# Designing a minibinder for a rhodanese domain

The target is a rhodanese domain-containing protein from Candidatus Thiomargarita nelsonii.

Target sequence: MSKFCQRVVVLFLFASITACGGVKSDDLPEKQRTVLGLYLTAQEAYKLAKKGGNKIMFDVRTPAEAEKGSPRFAINVPILIREKEDNRVVFNTKFVPTIKEKLKKKGLNEQSVIIMISNEGKRSARAVNTLAKKEYQKVYNVVEGFIGWKKKNLPLSD

Starting binder: DLIEEWLEERRDSVREMFEESGKSGAEELAQRFMSEIRERAKARGIDAESEAIDAYLDLRDEYMAQ

Co-folded model of the target and the binder:
């Protein structure tokens, strides 16, 4: 960890300063930005999730999307769900409770590194902001999404 | 391409409806727009589930940014 990164964090504790190195909020389309300013490329997300430990990745796409292929190491917890009766899409009211349950089952908590991935970084940005409102602080958005994951030929789940 | 063309085709119309009818009217149009994209793609053998959902969310977020 560089001294510059630590100094910037200390001096602008609550500023919207983005994470040191890598992708910054100003380089992203608005809909991919998050209030936490923590981002990963698909390759970085893969490497981080592969290490395991105090880390977990969630695919926040619908179950139908995940069934067609999903990132290896990701657990599907949809932020939007399709209602069967009228084909409407609604926000998953169980999103936060389900995230908490999955963390607990893995021996993890709100201080763990959480990686959010969606199709192109938009739904996952919303997922990050949803957790940020619940005082989560180490939640990353995979800005390239599953599109970028596939383009880099990263492993899929079985 | 076709999906992006369909998205542009309806975008200004839905935005105008948000301004005229408020949240519930615009929400309904965003839902119908998503369904329309899905049906058009299905008719051509194209899988556009992700694009349709993201388009719905984009339109909805545009309203919330006002």
């Amino acid at each position: 960890m560089s001294k510059f990164c630590q100094r910037v964090v200390v001096l602008f504790l609550f500023a919207s300063i983005t994470a040191c190195g890598g992708v910054k909020s100003d380089d992203l389309p608005e809909k991919q930005r998050t209030v936490l300013g923590l981002y990963l490329t698909a390759q970085e997300a893969y490497k981080l999730a592969k290490k395991g430990g105090n880390k977990i990745m969630f695919d926040v796409r619908t179950p139908a999307e995940a069934e067609k292929g999903s990132p290896r190491f990701a657990i599907n917890v949809p932020i939007l769900i399709r209602e069967k009766e009228d084909n409407r899409v609604v926000f998953n009211t169980k999103f936060v409770p389900t995230i908490k349950e999955k963390l607990k089952k893995k021996g993890l908590n709100e201080q763990s590194v959480i990686i959010m991935i969606s199709n192109e970084g938009k739904r996952s940005a919303r997922a990050v902001n949803t957790l940020a409102k619940k005082e989560y602080q180490k939640v990353y958005n995979v800005v390239e999404g599953f599109i970028g994951w596939k383009k880099k030929n990263l492993p899929l789940s079985d | 391409d076709l999906i992006e063309e369909w998205l542009e085709e309806r975008r200004d119309s839905v935005r105008e409806m948000f301004e005229e009818s408020g949240k519930s009217g615009a929400e309904e149009l965003a839902q119908r727009f998503m369904s329309e994209i899905r049906e058009r793609a299905k008719a051509r053998g194209i899988d556009a589930e992700s694009e349709a959902i993201d388009a719905y969310l984009d339109l909805r977020d545009e309203y919330m940014a006002q």

Every structure and binding effect described here is computed, not measured.

## Design 1

Problem: The binder's Met34 (helix 2) and Tyr56 (helix 3) both rest against target Val89. How does M34G+Y56F affect binding strength?

Solution: Predicted strength falls sharply, and no reliable pose emerges. Glycine removes a side chain and may loosen the helix, though the lost tyrosine hydroxyl could also matter.

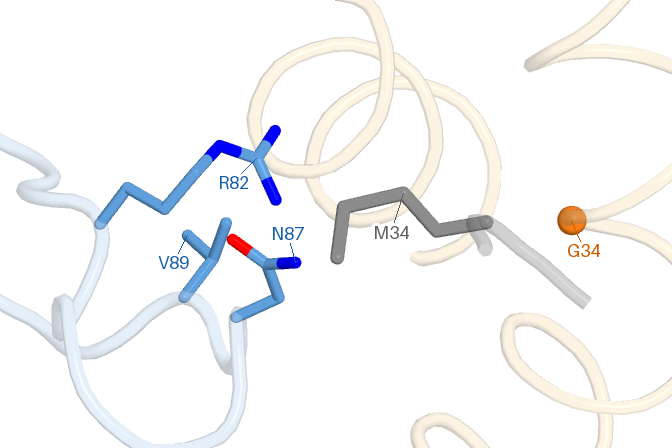
M34G on the parent's pose near target Arg82, Asn87 and Val89, with the old side chain gray, the new orange and target residues blue. Dashes in these pictures mark polar contacts in a single prediction; only those that persist from model to model count as bonds in the text.

## Design 2

Problem: Binder Glu28 and Asp58 form salt bridges with target Arg88 and Lys122, while Ser50 hydrogen-bonds to target Glu65. Does E28Q+S50V+D58W damage binding?

Solution: It does; predicted binding suffers badly. Docking becomes uncertain, perhaps because the new side chains cannot reproduce those polar links.

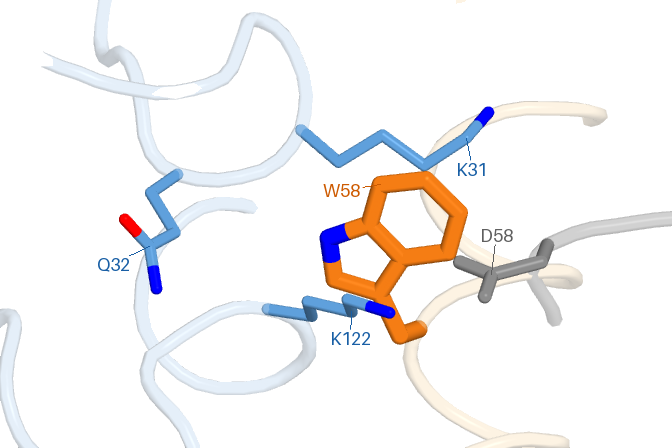
D58W on the parent's pose, near target Lys31, Gln32 and Lys122.

## Design 3

Problem: Binder Arg38 touches target Arg82, which pairs with binder Glu49. Binder Leu57 lies against target Phe91, Arg123 and Arg126. Would you expect R38K+E49I+L57K to help engagement?

Solution: No, it should hinder it greatly. No convincing complex forms. Losing an acid and adding lysine probably suits this arginine-rich surface poorly.

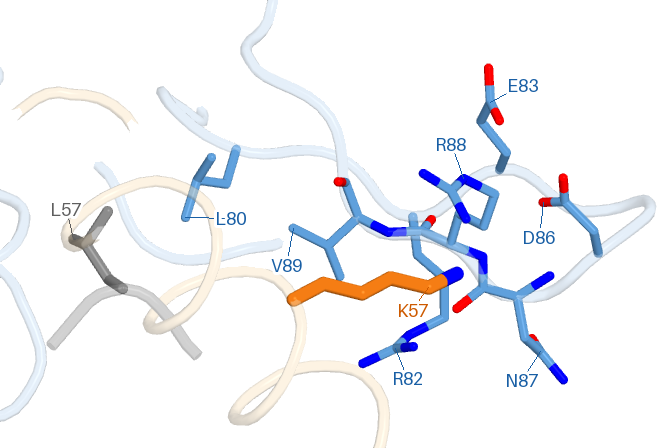
L57K on the parent's pose, with target Leu80, Arg82 and Val89 among the residues drawn.

## Design 4

Problem: Binder Leu2 has no lasting target contact; Glu49 reaches target Glu65 and Arg82. How would you rate L2A+E49D?

Solution: Very harmful, by prediction, with no dependable pose. Aspartate keeps the charge but may fall short of Arg82, or trimming Leu2 may destabilize helix 1.

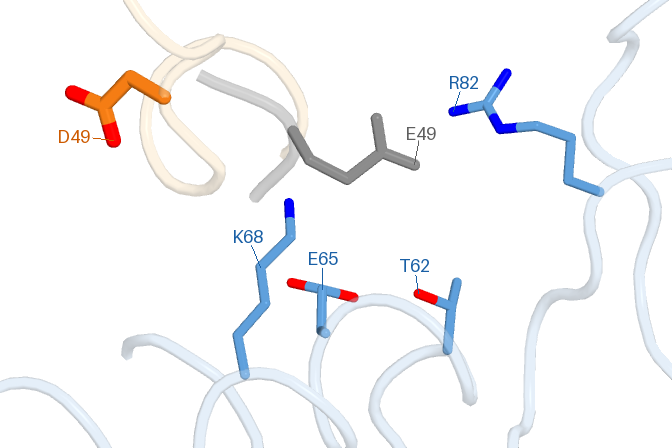
E49D on the parent's pose, near target Thr62, Glu65, Lys68 and Arg82.

## Design 5

Problem: Binder Glu28, Asp47 (in a loop) and Asp54 pair with target Arg88, Lys68 and Arg123, respectively. Does E28R+D47Q+D54W compromise binding?

Solution: Yes, modelled binding is severely compromised, leaving the placement unclear. These acids' salt bridges become impossible, and the new arginine may repel target Arg88.

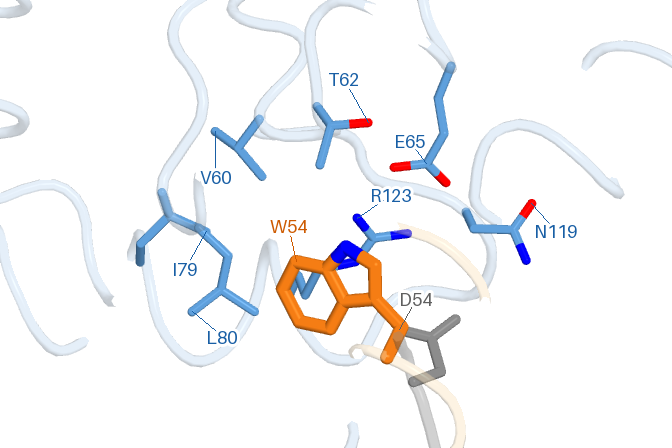
D54W on the parent's pose, near target Thr62, Asn119 and Arg123.

## Design 6

Problem: Binder Glu27 grazes target Arg88, Ser50 meets target Glu65 and Asn119, and Leu57 lies against target Phe91 and nearby arginines. What does E27D+S50T+L57A do to binding strength?

Solution: Computed strength drops steeply, without a trustworthy pose. Alanine probably leaves a gap where leucine packs, and threonine's branch may crowd serine's site.

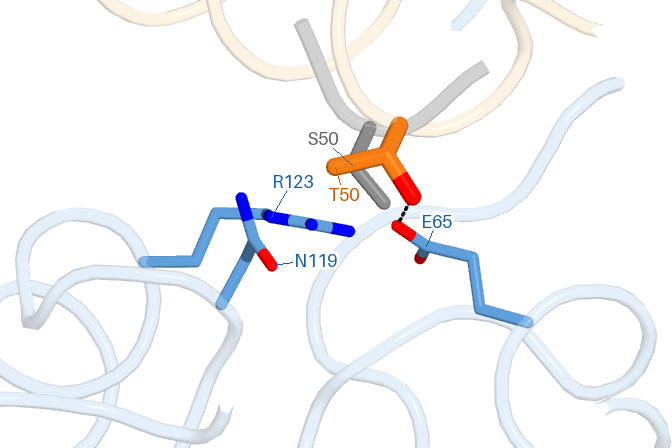
S50T with target Glu65, Asn119 and Arg123.

## Design 7

Problem: Binder Ser50 hydrogen-bonds to target Glu65; Arg60 touches target Phe91, near the like-charged Arg126. Does S50Y+R60W harm binding?

Solution: It does, heavily, in the prediction. The binder finds no clear position, perhaps because one or both bulky rings fail to fit.

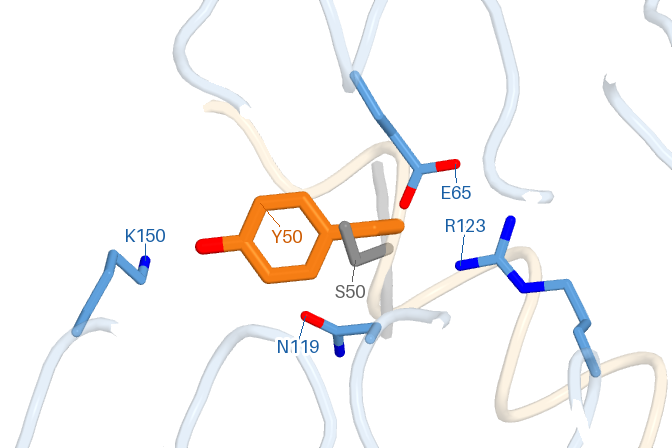
S50Y on the parent's pose, near target Glu65, Asn119, Arg123 and Lys150.

## Design 8

Problem: Binder Met17 (helix 1) makes no regular target contact, Met34 touches target Val89, and Arg60 sits by target Phe91 and Arg126. Should M17Q+M34V+R60F help engagement?

Solution: Yes, it is predicted to help, and this design becomes the parent. Phe60 keeps the Phe91 contact, Val34 only brushes target Arg82 and Val89, and Gln17 stays uninvolved. The pose shifts: binder Glu27 pairs with target Arg88, and binder Ile53 reaches target Thr62. Relieving repulsion from Arg126 is a plausible cause, but no swap is tested alone.

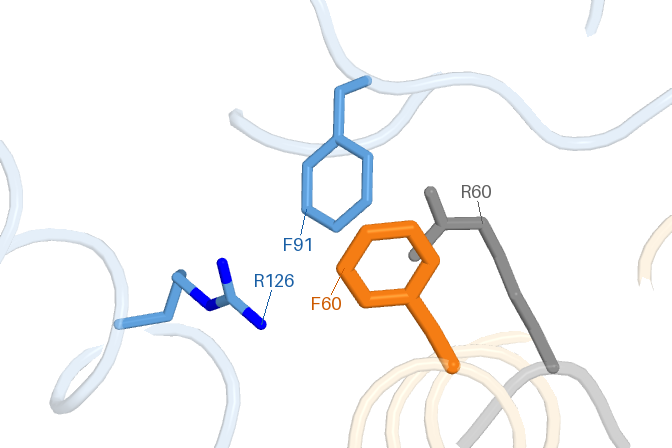
R60F with target Phe91 and Arg126.

## Design 9

Problem: Binder Arg11 has no persistent target contact, Glu27 pairs with target Arg88, and Tyr56 covers target Leu80 and Val89. How does R11Y+E27D+Y56G rate?

Solution: Harmful, most likely. Asp27 retains the salt bridge and Tyr11 adds no contact, while Gly56 gives up the hydrophobic packing, the likeliest cost. In the shifted pose, binder Asp54 gains a hydrogen bond to target Asn119, but binder Glu49 and Ile53 lose packing.

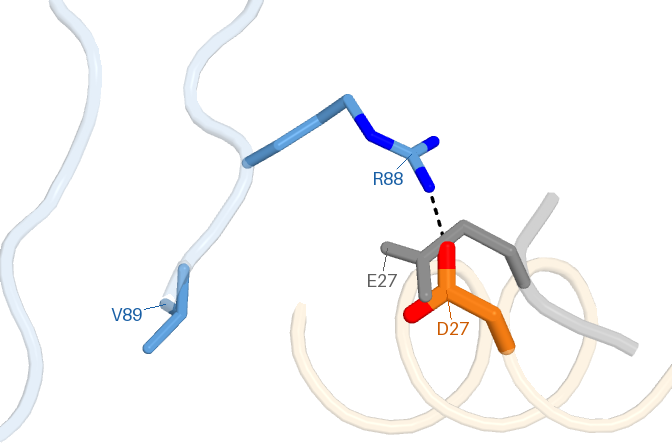
E27D with target Arg88 and Val89.

## Design 10

Problem: In helix 3, binder Ala52 skims target Arg82, and Asp58 forms salt bridges with target Lys31 and Lys122. Does A52I+D58S compromise binding?

Solution: It doesn't; it strengthens predicted binding, giving a new parent. Ile52 lightly touches target Val89, and Ser58 just reaches Lys31. As the pose adjusts, binder Arg38 settles against target Asn87, and binder Leu57 against target Leu80. This packing may outweigh the lost salt bridges, though neither swap can be credited separately.

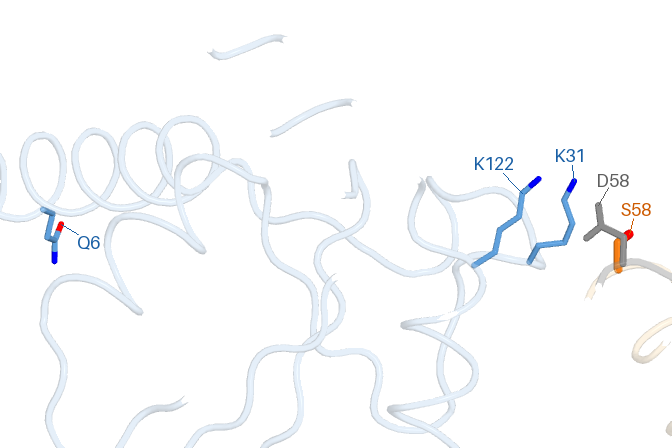
D58S with target Gln6, Lys31 and Lys122.

## Design 11

Problem: Binder Glu49 hydrogen-bonds to target Thr62 and pairs with Arg82, while binder Tyr56 and Leu57 cover target Leu80, Val89 and Phe91 between them. How does E49I+Y56F+L57M change binding strength?

Solution: Predicted strength plunges, and no pose is credible. Isoleucine cannot make Glu49's polar bonds, a likely cost, although the subtler swaps may contribute.

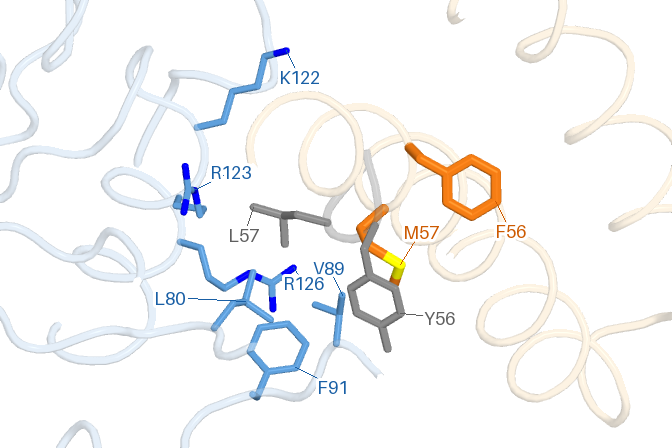
L57M and Y56F on the parent's pose, near target Leu80, Val89, Phe91 and Arg123.

## Design 12

Problem: Binder Arg38 hydrogen-bonds to target Asn87's backbone, and Ile53 nestles among target Thr62, Leu80, Val89 and Arg123. Does R38Q+I53K damage binding?

Solution: It does; modelled binding suffers greatly, with no settled pose. Lysine probably brings charge into a hydrophobic spot beside an arginine, and glutamine may not reach Asn87.

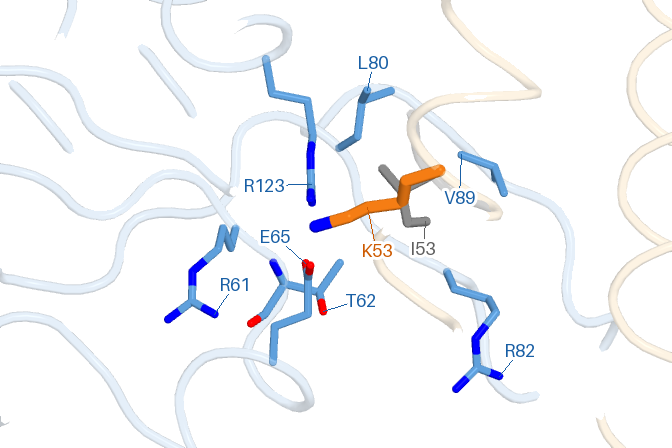
I53K on the parent's pose, near target Thr62, Leu80, Val89 and Arg123.

## Design 13

Problem: Binder Ile53 and Tyr56 share target Leu80 and Val89; Asp61 pairs with target Arg126. Would you expect I53W+Y56Q+D61P to aid engagement?

Solution: No, it should hinder it severely. The complex is poorly defined. Tryptophan may overfill the site, glutamine offers less hydrophobic surface, and proline removes an acid while potentially distorting helix 3.

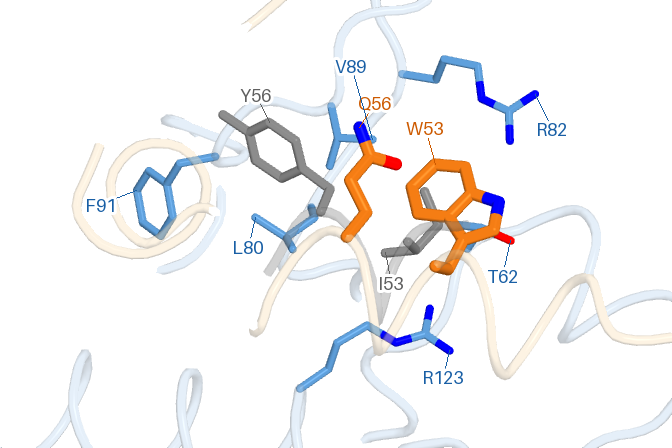
I53W and Y56Q near target Thr62, Leu80, Val89 and Phe91.

## Design 14

Problem: From helix 2, binder Glu27 pairs with target Arg88, and Arg38 bonds to target Asn87's backbone. How would you rate E27V+R38V?

Solution: Strongly harmful, the prediction suggests. Neither valine holds a target contact, probably being too short and nonpolar. Binder Gln31 rearranges its hydrogen bonds along the target strand, and binder Glu49 loses its bridge to target Arg82.

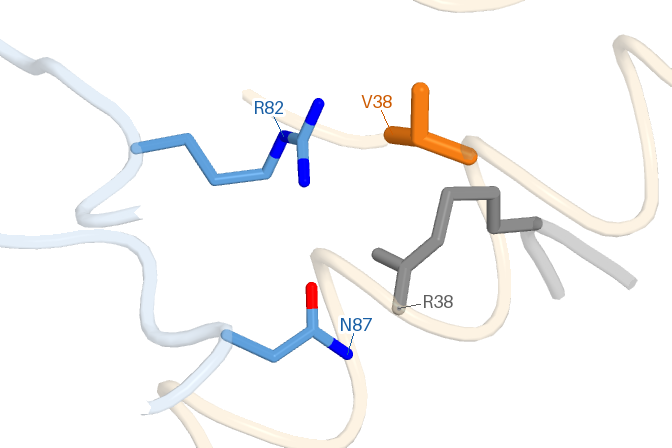
R38V with target Arg82 and Asn87.

## Design 15

Problem: Binder Lys42 and Arg44, in helix 2, have no sustained target contact. Does K42E+R44A compromise binding?

Solution: No, predicted binding is about the same, and the parent stays. Neither replacement engages the target, suggesting that extra negative charge helps little without a partner.

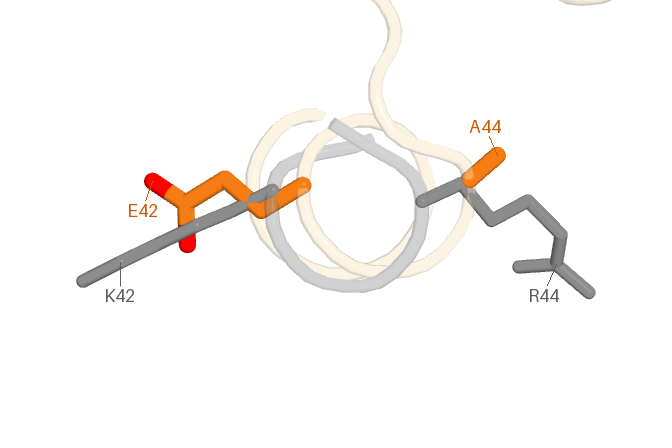
K42E and R44A, with no target residue close enough to draw.

## Design 16

Problem: Binder Glu19 and Ser21, in helix 1, make no lasting contact with the target. How does E19L+S21A affect binding strength?

Solution: Computed strength is essentially unaffected, so the parent is kept. Both positions remain outside the interface, which probably explains their tolerance.

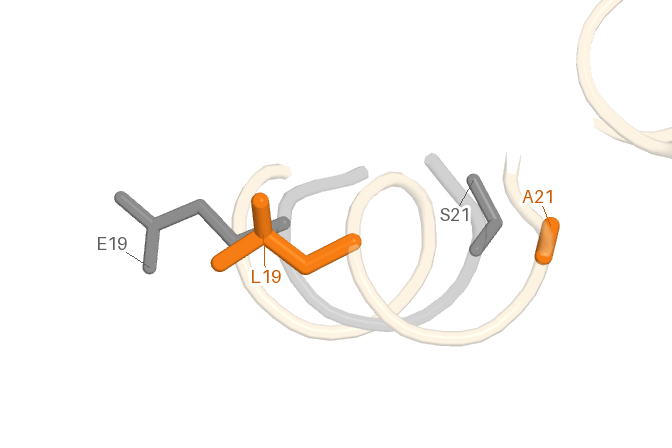
E19L and S21A, with no target residue near enough to show.

## What this target wants

The best is design 10, carrying M17Q+M34V+A52I+D58S+R60F. It is predicted to bind better than the starting binder, with a confidently modelled interface.

Final binder: DLIEEWLEERRDSVREQFEESGKSGAEELAQRFVSEIRERAKARGIDAESEIIDAYLSLFDEYMAQ

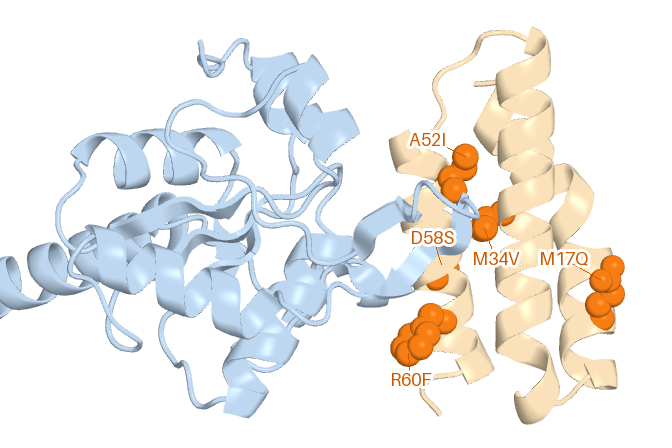
The final complex, with the target pale blue, the binder pale orange and side chains that differ from the start as orange spheres.

Because swaps come in groups, lessons about single positions are inferences. The predictions favor a hydrophobic face on helix 3: binder Ile53, Tyr56, Leu57 and Phe60 covering target Leu80, Val89 and Phe91.

Around it, they favor binder acids facing target bases: Glu27 and Glu28 with Arg88, Asp47 with Lys68, Glu49 with Arg82, Asp54 with Arg123, and Asp61 with Arg126. They also favor a small, polar Ser50 beside target Glu65, and long hydrogen-bonding side chains, binder Gln31 and Arg38, reaching the backbone of target Val89 and Asn87. Binder position 58 can do without its acid, and positions 19, 21, 42 and 44 appear tolerant.

The predictions argue against putting lysine in the hydrophobic face, stripping its side chains, crowding the interface with tryptophan, introducing glycine or proline into the contacting helices, or shortening or neutralizing binder Glu49.